Student: The target is a bacterial TfoX N-terminal domain-containing protein.
Target sequence: MPNIEAVWARIQEHESEEFHQIRGKAFHYGMFGGSIALSTTNQQIAKSDFEKALERVPLRNTVPVQDLRGPSYIYAILMDKRIRQNDW
Starting binder: MSEAEEREVRKLQRALAFLIGQVKKFLANGEMAEEEAAAIIREYERYKDSRDLEILRELERKYRSIVAIYLPLRALRAALQ

The predicted pose of the binder on its target:
Amino acid sequence: MPNIEAVWARIQEHESEEFHQIRGKAFHYGMFGGSIALSTTNQQIAKSDFEKALERVPLRNTVPVQDLRGPSYIYAILMDKRIRQNDW
Amino acid sequence: MSEAEEREVRKLQRALAFLIGQVKKFLANGEMAEEEAAAIIREYERYKDSRDLEILRELERKYRSIVAIYLPLRALRAALQ
């Protein structure tokens, strides 16, 4: 199980690439310090939110992360093959 | 150009498109002056299909800095509502 620093590097590697929410809606993100900004919403999601979510992977849906900021986006990113890389 | 340079060009073009999407949101939200947003968007449209790495790198650096200034202001504005 990689730590948050390794996972954050994967997230940074794939900024501006297309991702899809669980229902199929497309989005992309950009890295700004310790957060991401999203193409489809004004929300920003912190590295610490991803760190908390990483304790709960693999995710079957968005419900296990509903207490975090941007749960549909956290799910879509962490469960994408480019980020997950078979580690969870 | 090399395969590595072609990958960098595509990555930069995607990054510029994302950054311009943020500028358009700043304009729509009243966070950025119309004149400033229009100038940035006109410049992007002029160079969006460029394959010149130095131009693309400079624009990406410039637009990323601009977006980084305005993103914290968005959070502050939301808090004051």
């Amino acid at each position: 199980m990689p730590n948050i620093e390794a996972v954050w590097a994967r997230i940074q590697e794939h900024e501006s690439e297309e991702f899809h929410q669980i229902r199929g809606k497309a989005f992309h993100y950009g890295m700004f310090g310790g957060s991401i900004a999203l193409s489809t919403t004004n929300q920003q999601i912190a590295k610490s939110d991803f760190e908390k979510a990483l304790e709960r992977v693999p995710l079957r849906n968005t419900v296990p992360v509903q207490d975090l900021r941007g749960p549909s986006y956290i799910y879509a990113i962490l469960m994408d093959k480019r980020i997950r890389q078979n580690d969870w | 150009m090399s395969e590595a340079e072609e990958r960098e060009v595509r990555k930069l073009q995607r990054a510029l498109a994302f950054l311009i999407g943020q500028v358009k949101k700043f304009l729509a939200n009243g966070e950025m002056a119309e004149e400033e947003a229009a100038a940035i968007i006109r410049e992007y449209e002029r160079y969006k299909d460029s394959r010149d790495l130095e131009i693309l790198r400079e624009l990406e650096r410039k637009y990323r800095s601009i977006v980084a200034i305005y993103l914290p202001l968005r959070a502050l504005r939301a808090a004051l509502q």
The structures here are predicted, and the binding outcomes are computed from scores on those structures, not measured. Round 1 makes three mutations in the binder: leucine in place of Asn29, asparagine in place of Leu71 and asparagine in place of Arg74. Is predicted binding to the target preserved?

Tutor: No, it's predicted to be greatly reduced, so the starting binder remains the working design. Leu71, on the binder's helix 3, rests against the target's Phe32, Ala37 and Gln44. Nearby Arg74 hydrogen-bonds to the target's Asn42, while the binder's Asn29 only grazes that residue. With all three changed, the model finds no docking it trusts. Polar asparagine probably suits the greasy spot at 71 poorly, but the three effects can't be separated.

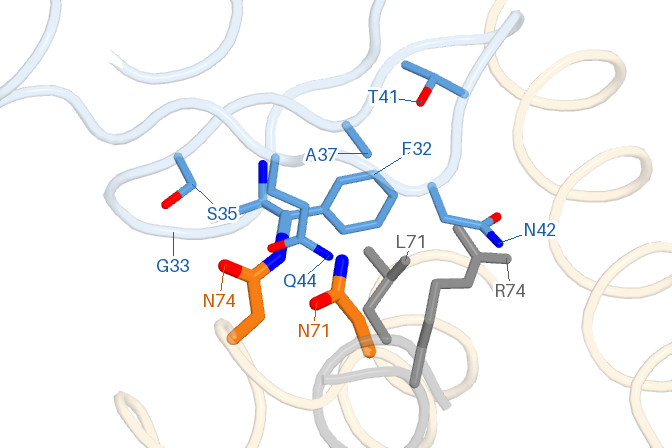
Asparagine in place of Leu71 and of Arg74, with old side chains in gray, new ones in orange and target residues, including Phe32, Ala37, Asn42 and Gln44, in blue. Each close-up shows one of several predicted models, with close polar atoms joined by dashes; the description keeps to bonds found in a majority of the models.

Student: Round 2 puts lysine in place of Arg14 and alanine in place of Gln22, both on helix 1. Is the variant expected to bind the target less or more avidly than the working design?

Tutor: Less avidly, by a large predicted margin; the working design stays. Arg14 lies against the target's Ser16, and the side chain of Gln22 hydrogen-bonds to the backbone of the target's Leu38. The variant has no reliable docked structure. Alanine can't make that side-chain hydrogen bond, which may be part of the problem, though lysine at 14 could matter too.

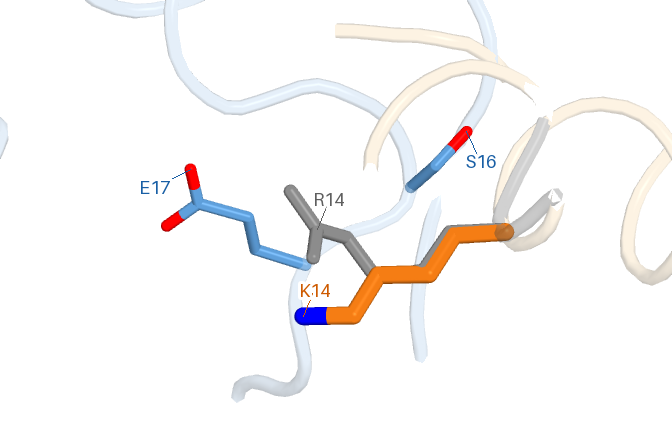
Lysine in place of Arg14, laid onto the earlier design's pose, near the target's Ser16 and Glu17.

Student: Round 3 has tyrosine in place of Ala15 and lysine in place of Arg64. What is predicted to happen to binding?

Tutor: It likely goes down, and neither mutation is kept. Ala15 makes only slight contact with the target's Ser16; Tyr15 gains a hydrogen bond to the target's Glu15 and lies on both residues. On helix 3, Arg64 pairs its charge with the target's Glu15 and hydrogen-bonds to the backbone of Met31. Lys64 loses both and leans on the target's Phe32 instead. The lost charge pairing may outweigh what tyrosine adds.

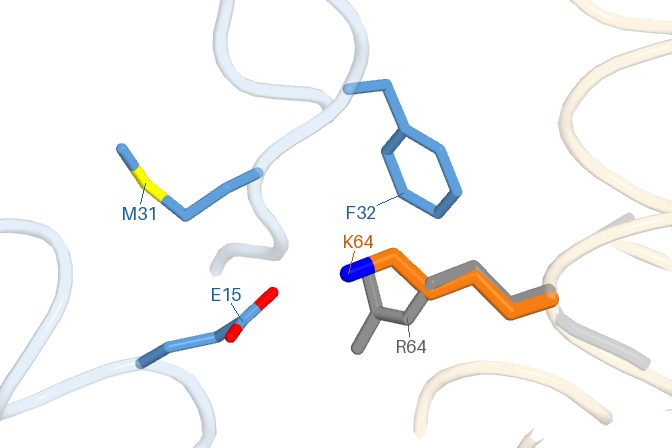
Lysine in place of Arg64, near the target's Glu15, Met31 and Phe32.

Student: Round 4 combines leucine in place of Lys11, alanine in place of Arg64 and lysine in place of Leu71. Would you label it a predicted gain, loss or neutral?

Tutor: Loss, and a large one in the predictions, so the working design is unchanged. Lys11 just brushes the target's Glu13. Arg64 holds the charge pair with the target's Glu15, and Leu71 covers Phe32, Ala37 and Gln44. No dependable pose comes out for the variant. The mutations remove a positive charge facing an acid and put one into a greasy patch, a plausible reason for the drop, but one shared among three changes.

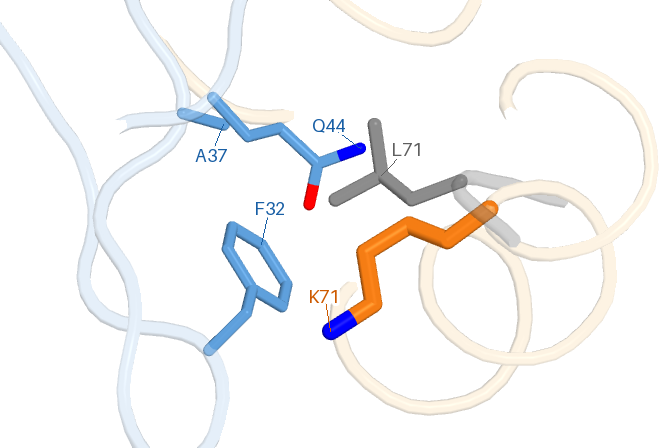
Lysine in place of Leu71, laid onto the earlier design's pose, with the target's Phe32, Ala37 and Gln44.

Student: Round 5 has aspartate in place of Phe18, tryptophan in place of Val67 and threonine in place of Leu71. Could these give the binder a tighter predicted hold on the target?

Tutor: No, a much looser hold is predicted, and none of the three is adopted. Phe18, in the middle of helix 1, touches the target's His28, Tyr29, Gly30, Phe32, Ala37 and Ser39. Val67 and Leu71 meet Phe32 from helix 3. The docking is no longer predicted with confidence. A charged aspartate among such residues is a likely culprit, though the other two mutations share the blame.

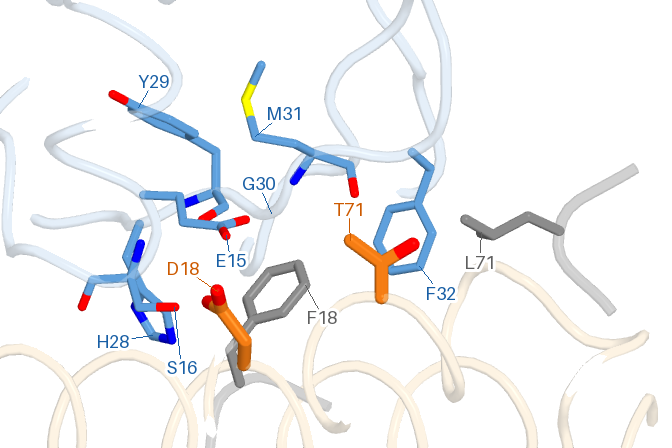
Aspartate in place of Phe18 and threonine in place of Leu71, laid onto the earlier design's pose, near target residues including His28, Tyr29 and Phe32.

Student: Round 6 has leucine in place of Phe18 and phenylalanine in place of Leu71. Gain, loss or no change, as predicted?

Tutor: Loss, so the working design keeps Phe18 and Leu71. Leu18 retains most of the old contacts but drops the target's Gly30. Phe71 keeps only Phe32, losing Ala37 and Gln44. The whole pose shifts: Lys11 gains a salt bridge with the target's Glu17, while Gln22 and Lys25 lose their hydrogen bonds to the target's backbone. Those losses may explain the result, but neither mutation can be singled out.

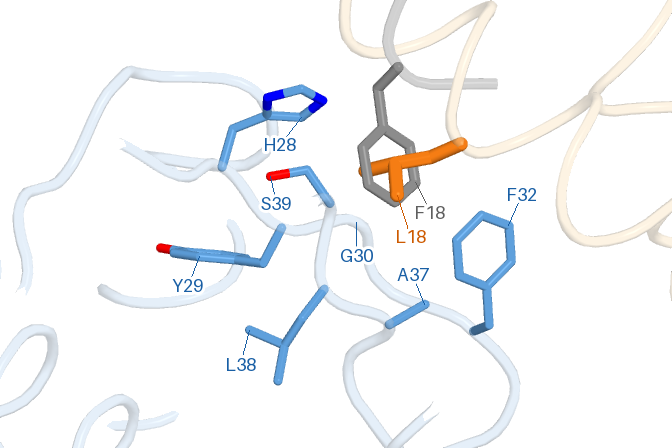
Leucine in place of Phe18, near target residues including His28, Tyr29, Phe32 and Ala37.

Student: Round 7 has methionine in place of Phe18 and alanine in place of Arg42, on helix 2. Is predicted binding preserved in this variant?

Tutor: Preserved and improved, by the predictions, so Met18 and Ala42 enter the working design. Met18 keeps every contact of Phe18 and adds the target's Leu38. Position 42 has no steady target contact before or after. The pose shifts again: Lys11 forms a salt bridge with the target's Glu17 and Arg14 reaches His28, but Gln22 and Lys25 lose their backbone hydrogen bonds. With gains and losses mixed, the contacts don't settle why it ranks higher.

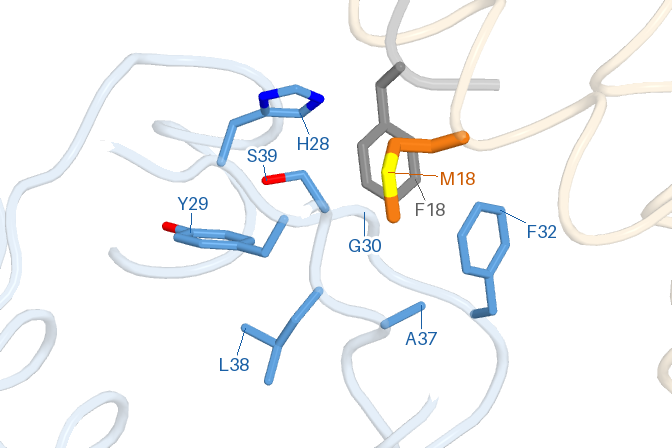
Methionine in place of Phe18, near target residues including Tyr29, Phe32, Ala37 and Leu38.

Student: Round 8 adds isoleucine in place of Ala15 and glutamine in place of Ala75. Does the model expect this to bind less or more avidly than the working design?

Tutor: Less avidly, with a large predicted drop; Ala15 and Ala75 stay. Ala15 lies at the edge, lightly touching the target's Ser16, and Ala75 has no steady contact with the target. Even so, the variant yields no trustworthy docking. The old contacts don't explain so large a fall, or show which mutation is behind it.

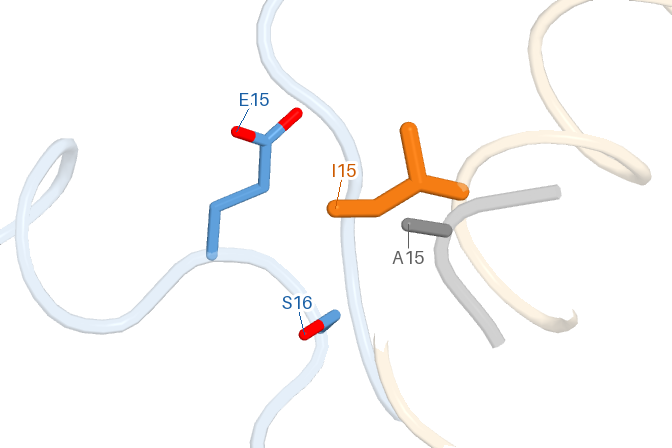
Isoleucine in place of Ala15, near the target's Glu15 and Ser16.

Student: Round 9 has phenylalanine in place of Met18 and alanine in place of Leu19. What is predicted to happen to binding?

Tutor: It likely goes down, and by a lot, so Met18 and Leu19 remain. Phe18 touches the same target residues as Met18. Leu19 lies against the target's Phe32, whereas Ala19 has no steady contact. Lys11 also gives up its salt bridge with the target's Glu17. Alanine is probably too small to fill leucine's place, though the change at 18 comes along with it.

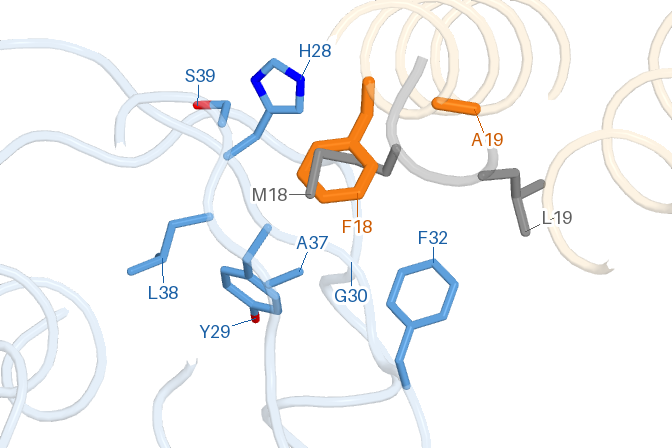
Phenylalanine in place of Met18 and alanine in place of Leu19, near target residues including Tyr29, Phe32 and Ala37.

Student: Round 10 pairs phenylalanine in place of Met18 with lysine in place of Arg64. Predicted gain, loss or neutral?

Tutor: Loss, so both positions stay as they are. Phe18 again matches Met18's contacts. Lys64 keeps the salt bridge with the target's Glu15 and adds a hydrogen bond to the backbone of Met31 and contact with Phe32. Lys11, however, loses its salt bridge with Glu17, and Arg14 lets go of His28. On balance, the contacts don't account for the lower ranking.

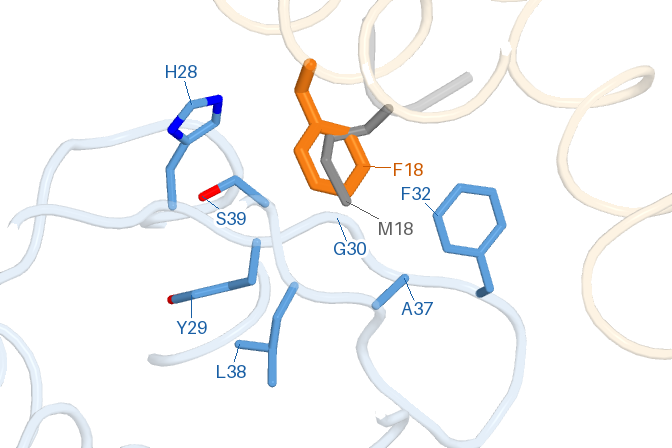
Phenylalanine in place of Met18, near target residues including His28, Tyr29, Phe32 and Leu38.

Student: Round 11 has isoleucine in place of Leu16 and phenylalanine in place of Met18. Could that give a tighter predicted hold?

Tutor: No, a looser hold is predicted, and the working design stands. Position 16 has no steady target contact with either residue. Phe18 loses Leu38 but keeps Met18's other contacts. Gln22 and Lys25 regain their hydrogen bonds to the target's backbone, while Lys11 loses the salt bridge with Glu17. That lost charge pair may count, but the contacts leave the matter open.

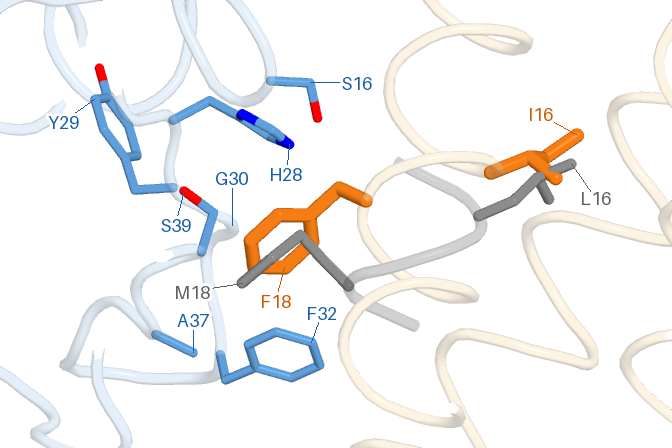
Isoleucine in place of Leu16 and phenylalanine in place of Met18, near target residues including Ser16, Phe32 and Ala37.

Student: Round 12 places glutamine at Ala15, isoleucine at Met18 and isoleucine at Gln22. Gain, loss or no change in the predictions?

Tutor: Loss, a large one, and nothing is carried forward. In the working design Met18 spans the target from His28 to Ser39, Gln22 rests on Phe32, and Ala15 barely meets Ser16. The triple variant has no docking the model stands behind. Isoleucine is shorter than methionine and may reach less of that surface, but three simultaneous mutations keep this a guess.

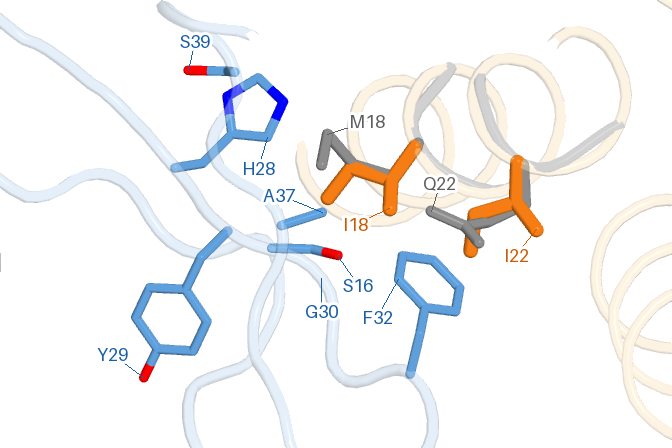
Isoleucine in place of Met18 and of Gln22, laid onto the earlier design's pose, near target residues including His28, Phe32 and Ala37.

Student: Round 13 has lysine in place of Arg14, tryptophan in place of Leu19 and lysine in place of Arg64. Is predicted binding preserved?

Tutor: No, it's predicted to be sharply reduced, so all three original residues remain. Arg14 now does more than at the start: it has a salt bridge with the target's Glu18, a hydrogen bond to the backbone of Ser16 and contact with His28. Leu19 covers Phe32, and Arg64 pairs with Glu15. The variant's pose is unreliable. Bulky tryptophan may not fit where leucine does, although the two lysines could also contribute.

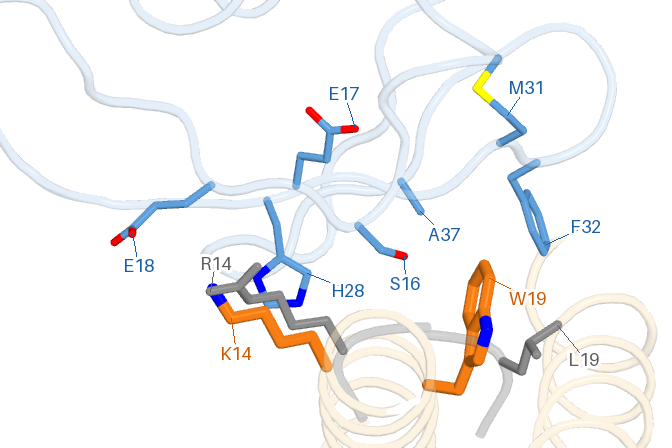
Lysine in place of Arg14 and tryptophan in place of Leu19, near target residues including Ser16, Glu18, His28 and Phe32.

Student: Round 14 has alanine in place of Arg14 and isoleucine in place of Leu19. Less or more avid than the working design, by prediction?

Tutor: Less avid, and the predicted gap is large; Arg14 and Leu19 are retained. Alanine has no charge to offer the target's Glu18 and no side-chain hydrogen bond for Ser16. Isoleucine is as greasy as leucine but shaped differently against Phe32. The model can't place this variant with confidence. Losing arginine's charge is a reasonable suspect, not an isolated cause.

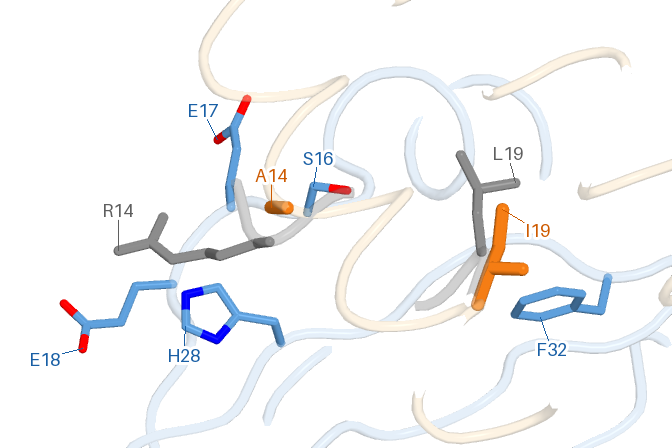
Alanine in place of Arg14 and isoleucine in place of Leu19, near target residues including Ser16, Glu18 and Phe32.

Student: Round 15 has tyrosine in place of both Lys11 and Arg14, plus asparagine in place of Lys25. What is likely to happen to binding?

Tutor: It likely goes down, again by a large predicted amount, and the working design is untouched. Lys11 and Arg14 have salt bridges with the target's Glu17 and Glu18, while Lys25 only skims Asn42 and Gln44. No firm docked structure emerges. Removing three positive charges beside an acidic stretch of target probably hurts, though their shares are unknown.

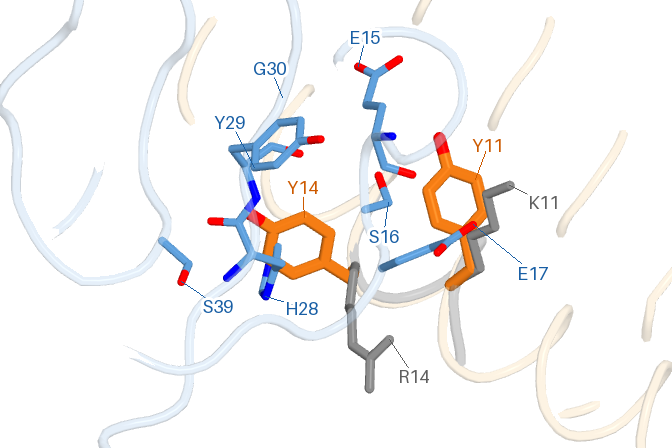
Tyrosine in place of Lys11 and of Arg14, laid onto the earlier design's pose, near target residues including Ser16, Glu17 and His28.

Student: Round 16 has isoleucine in place of Ala15 and phenylalanine in place of Met18. Predicted gain, loss or neutral?

Tutor: Gain, so Ile15 and Phe18 join Ala42 in the working design. Ile15 now lies on the target's Glu15, and Phe18 holds the same residues as Met18. As the pose shifts, Lys11 trades its Glu17 salt bridge for a hydrogen bond to the backbone of Glu13, and Gln22 regains its bond to the backbone of Leu38. The added contact at 15 may help, but the pair was tested together.

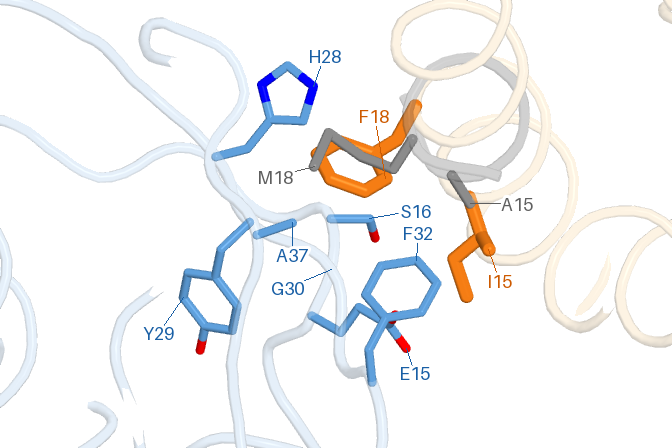
Isoleucine in place of Ala15 and phenylalanine in place of Met18, near target residues including Glu15, Phe32 and Ala37.

Student: Round 17 has alanine in place of Leu27, lysine in place of Arg64 and arginine in place of Pro72. Could this give a tighter predicted hold?

Tutor: Yes, a tighter hold is predicted, and all three mutations are carried forward. Lys64 keeps Arg64's salt bridge with the target's Glu15 and its hydrogen bond to the backbone of Met31, but leaves Phe32. Positions 27 and 72 lack steady target contact before and after. Leu71 drops Ala37, and the binder's Glu60 now sits near Glu15, like charge to like. The contacts don't explain the improvement.

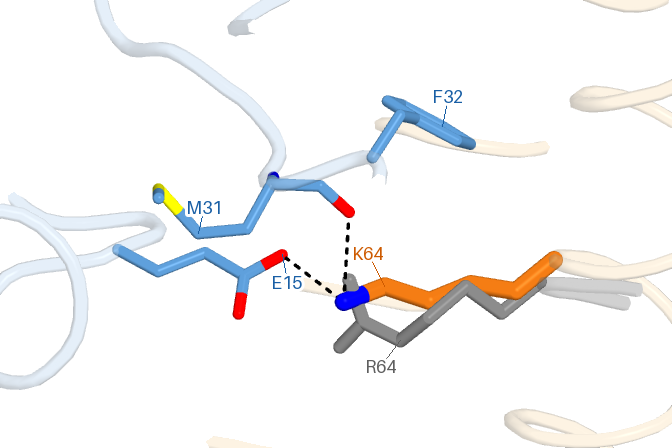
Lysine in place of Arg64, near the target's Glu15, Met31 and Phe32.

Student: Round 18 has arginine in place of Lys11 and tyrosine in place of Val67. Gain, loss or no change, as predicted?

Tutor: Loss, and a large one, so Lys11 and Val67 stay. Lys11 hydrogen-bonds to the backbone of the target's Glu13, and Val67 lies on Phe32. The variant has no convincing pose. Arginine keeps the positive charge, so the larger, more polar tyrosine may be the worse fit, but the pair leaves that unproven.

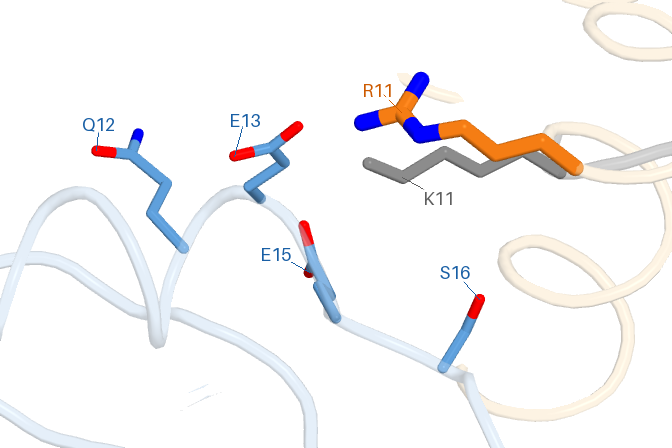
Arginine in place of Lys11, near the target's Gln12, Glu13, Glu15 and Ser16.

Student: Round 19 has tyrosine in place of Arg14 and methionine in place of Leu19. Is predicted binding preserved?

Tutor: No, it's predicted to be greatly reduced, and neither mutation is kept. Arg14 hydrogen-bonds to the target's Ser16, but Tyr14 hardly meets it. Met19 still rests on Phe32, as Leu19 does. The lost hydrogen bond and charge at 14 may matter most, though methionine isn't cleared.

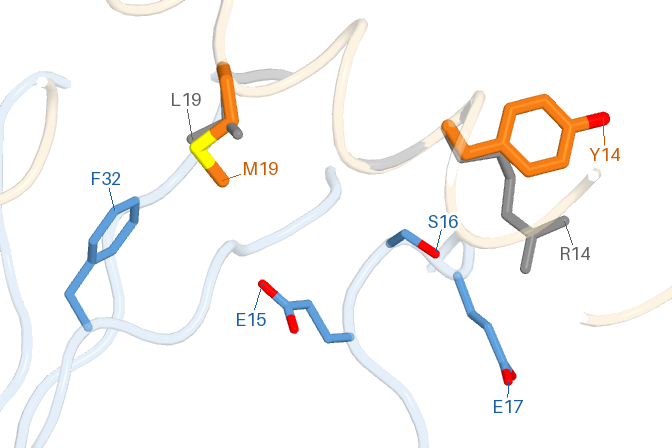
Tyrosine in place of Arg14 and methionine in place of Leu19, near the target's Glu15, Ser16, Glu17 and Phe32.

Student: Which design ranks best overall?

Tutor: The one from round 17, predicted to be far better than the start. It carries Ile15, Ala27, Ala42, Lys64 and Arg72, with Phe18 back as it began.
Best design: MSEAEEREVRKLQRILAFLIGQVKKFAANGEMAEEEAAAIIAEYERYKDSRDLEILRELERKYKSIVAIYLRLRALRAALQ

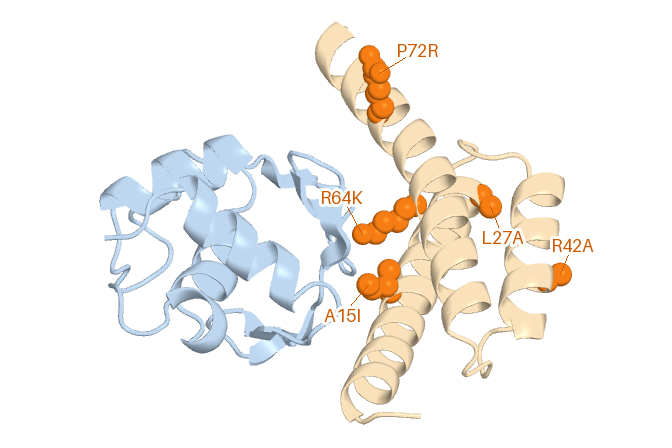
The whole complex, with the target in pale blue, the binder in pale orange and the side chains that differ from the start as orange spheres.

Student: So what does this target want from a binder?

Tutor: The predictions favor a greasy core around the target's Phe32, framed by positive charge. Position 18 wants a large, greasy side chain: phenylalanine and methionine both appear in improved designs, while variants with leucine, isoleucine or aspartate rank lower. Leu19, Val67 and Leu71 also cover Phe32, and every variant that replaces one of them falls, even with another greasy residue. Since each came with other mutations, that favors keeping them without proving each essential.

Around this core, position 64 should be positive, facing the target's Glu15. Lysine there succeeds only in round 17, so its value seems to depend on the surroundings. Arg14 and Lys11 are best left alone: even swaps that keep the charge sit in losing combinations. Arg74, which bonds to the target's Asn42, also looks worth keeping. Isoleucine at 15 works beside Phe18 but not in round 8's pairing. What to avoid is charge or small polar groups in the greasy core, and acidic side chains near Glu15, where Glu60 remains a possible weak point.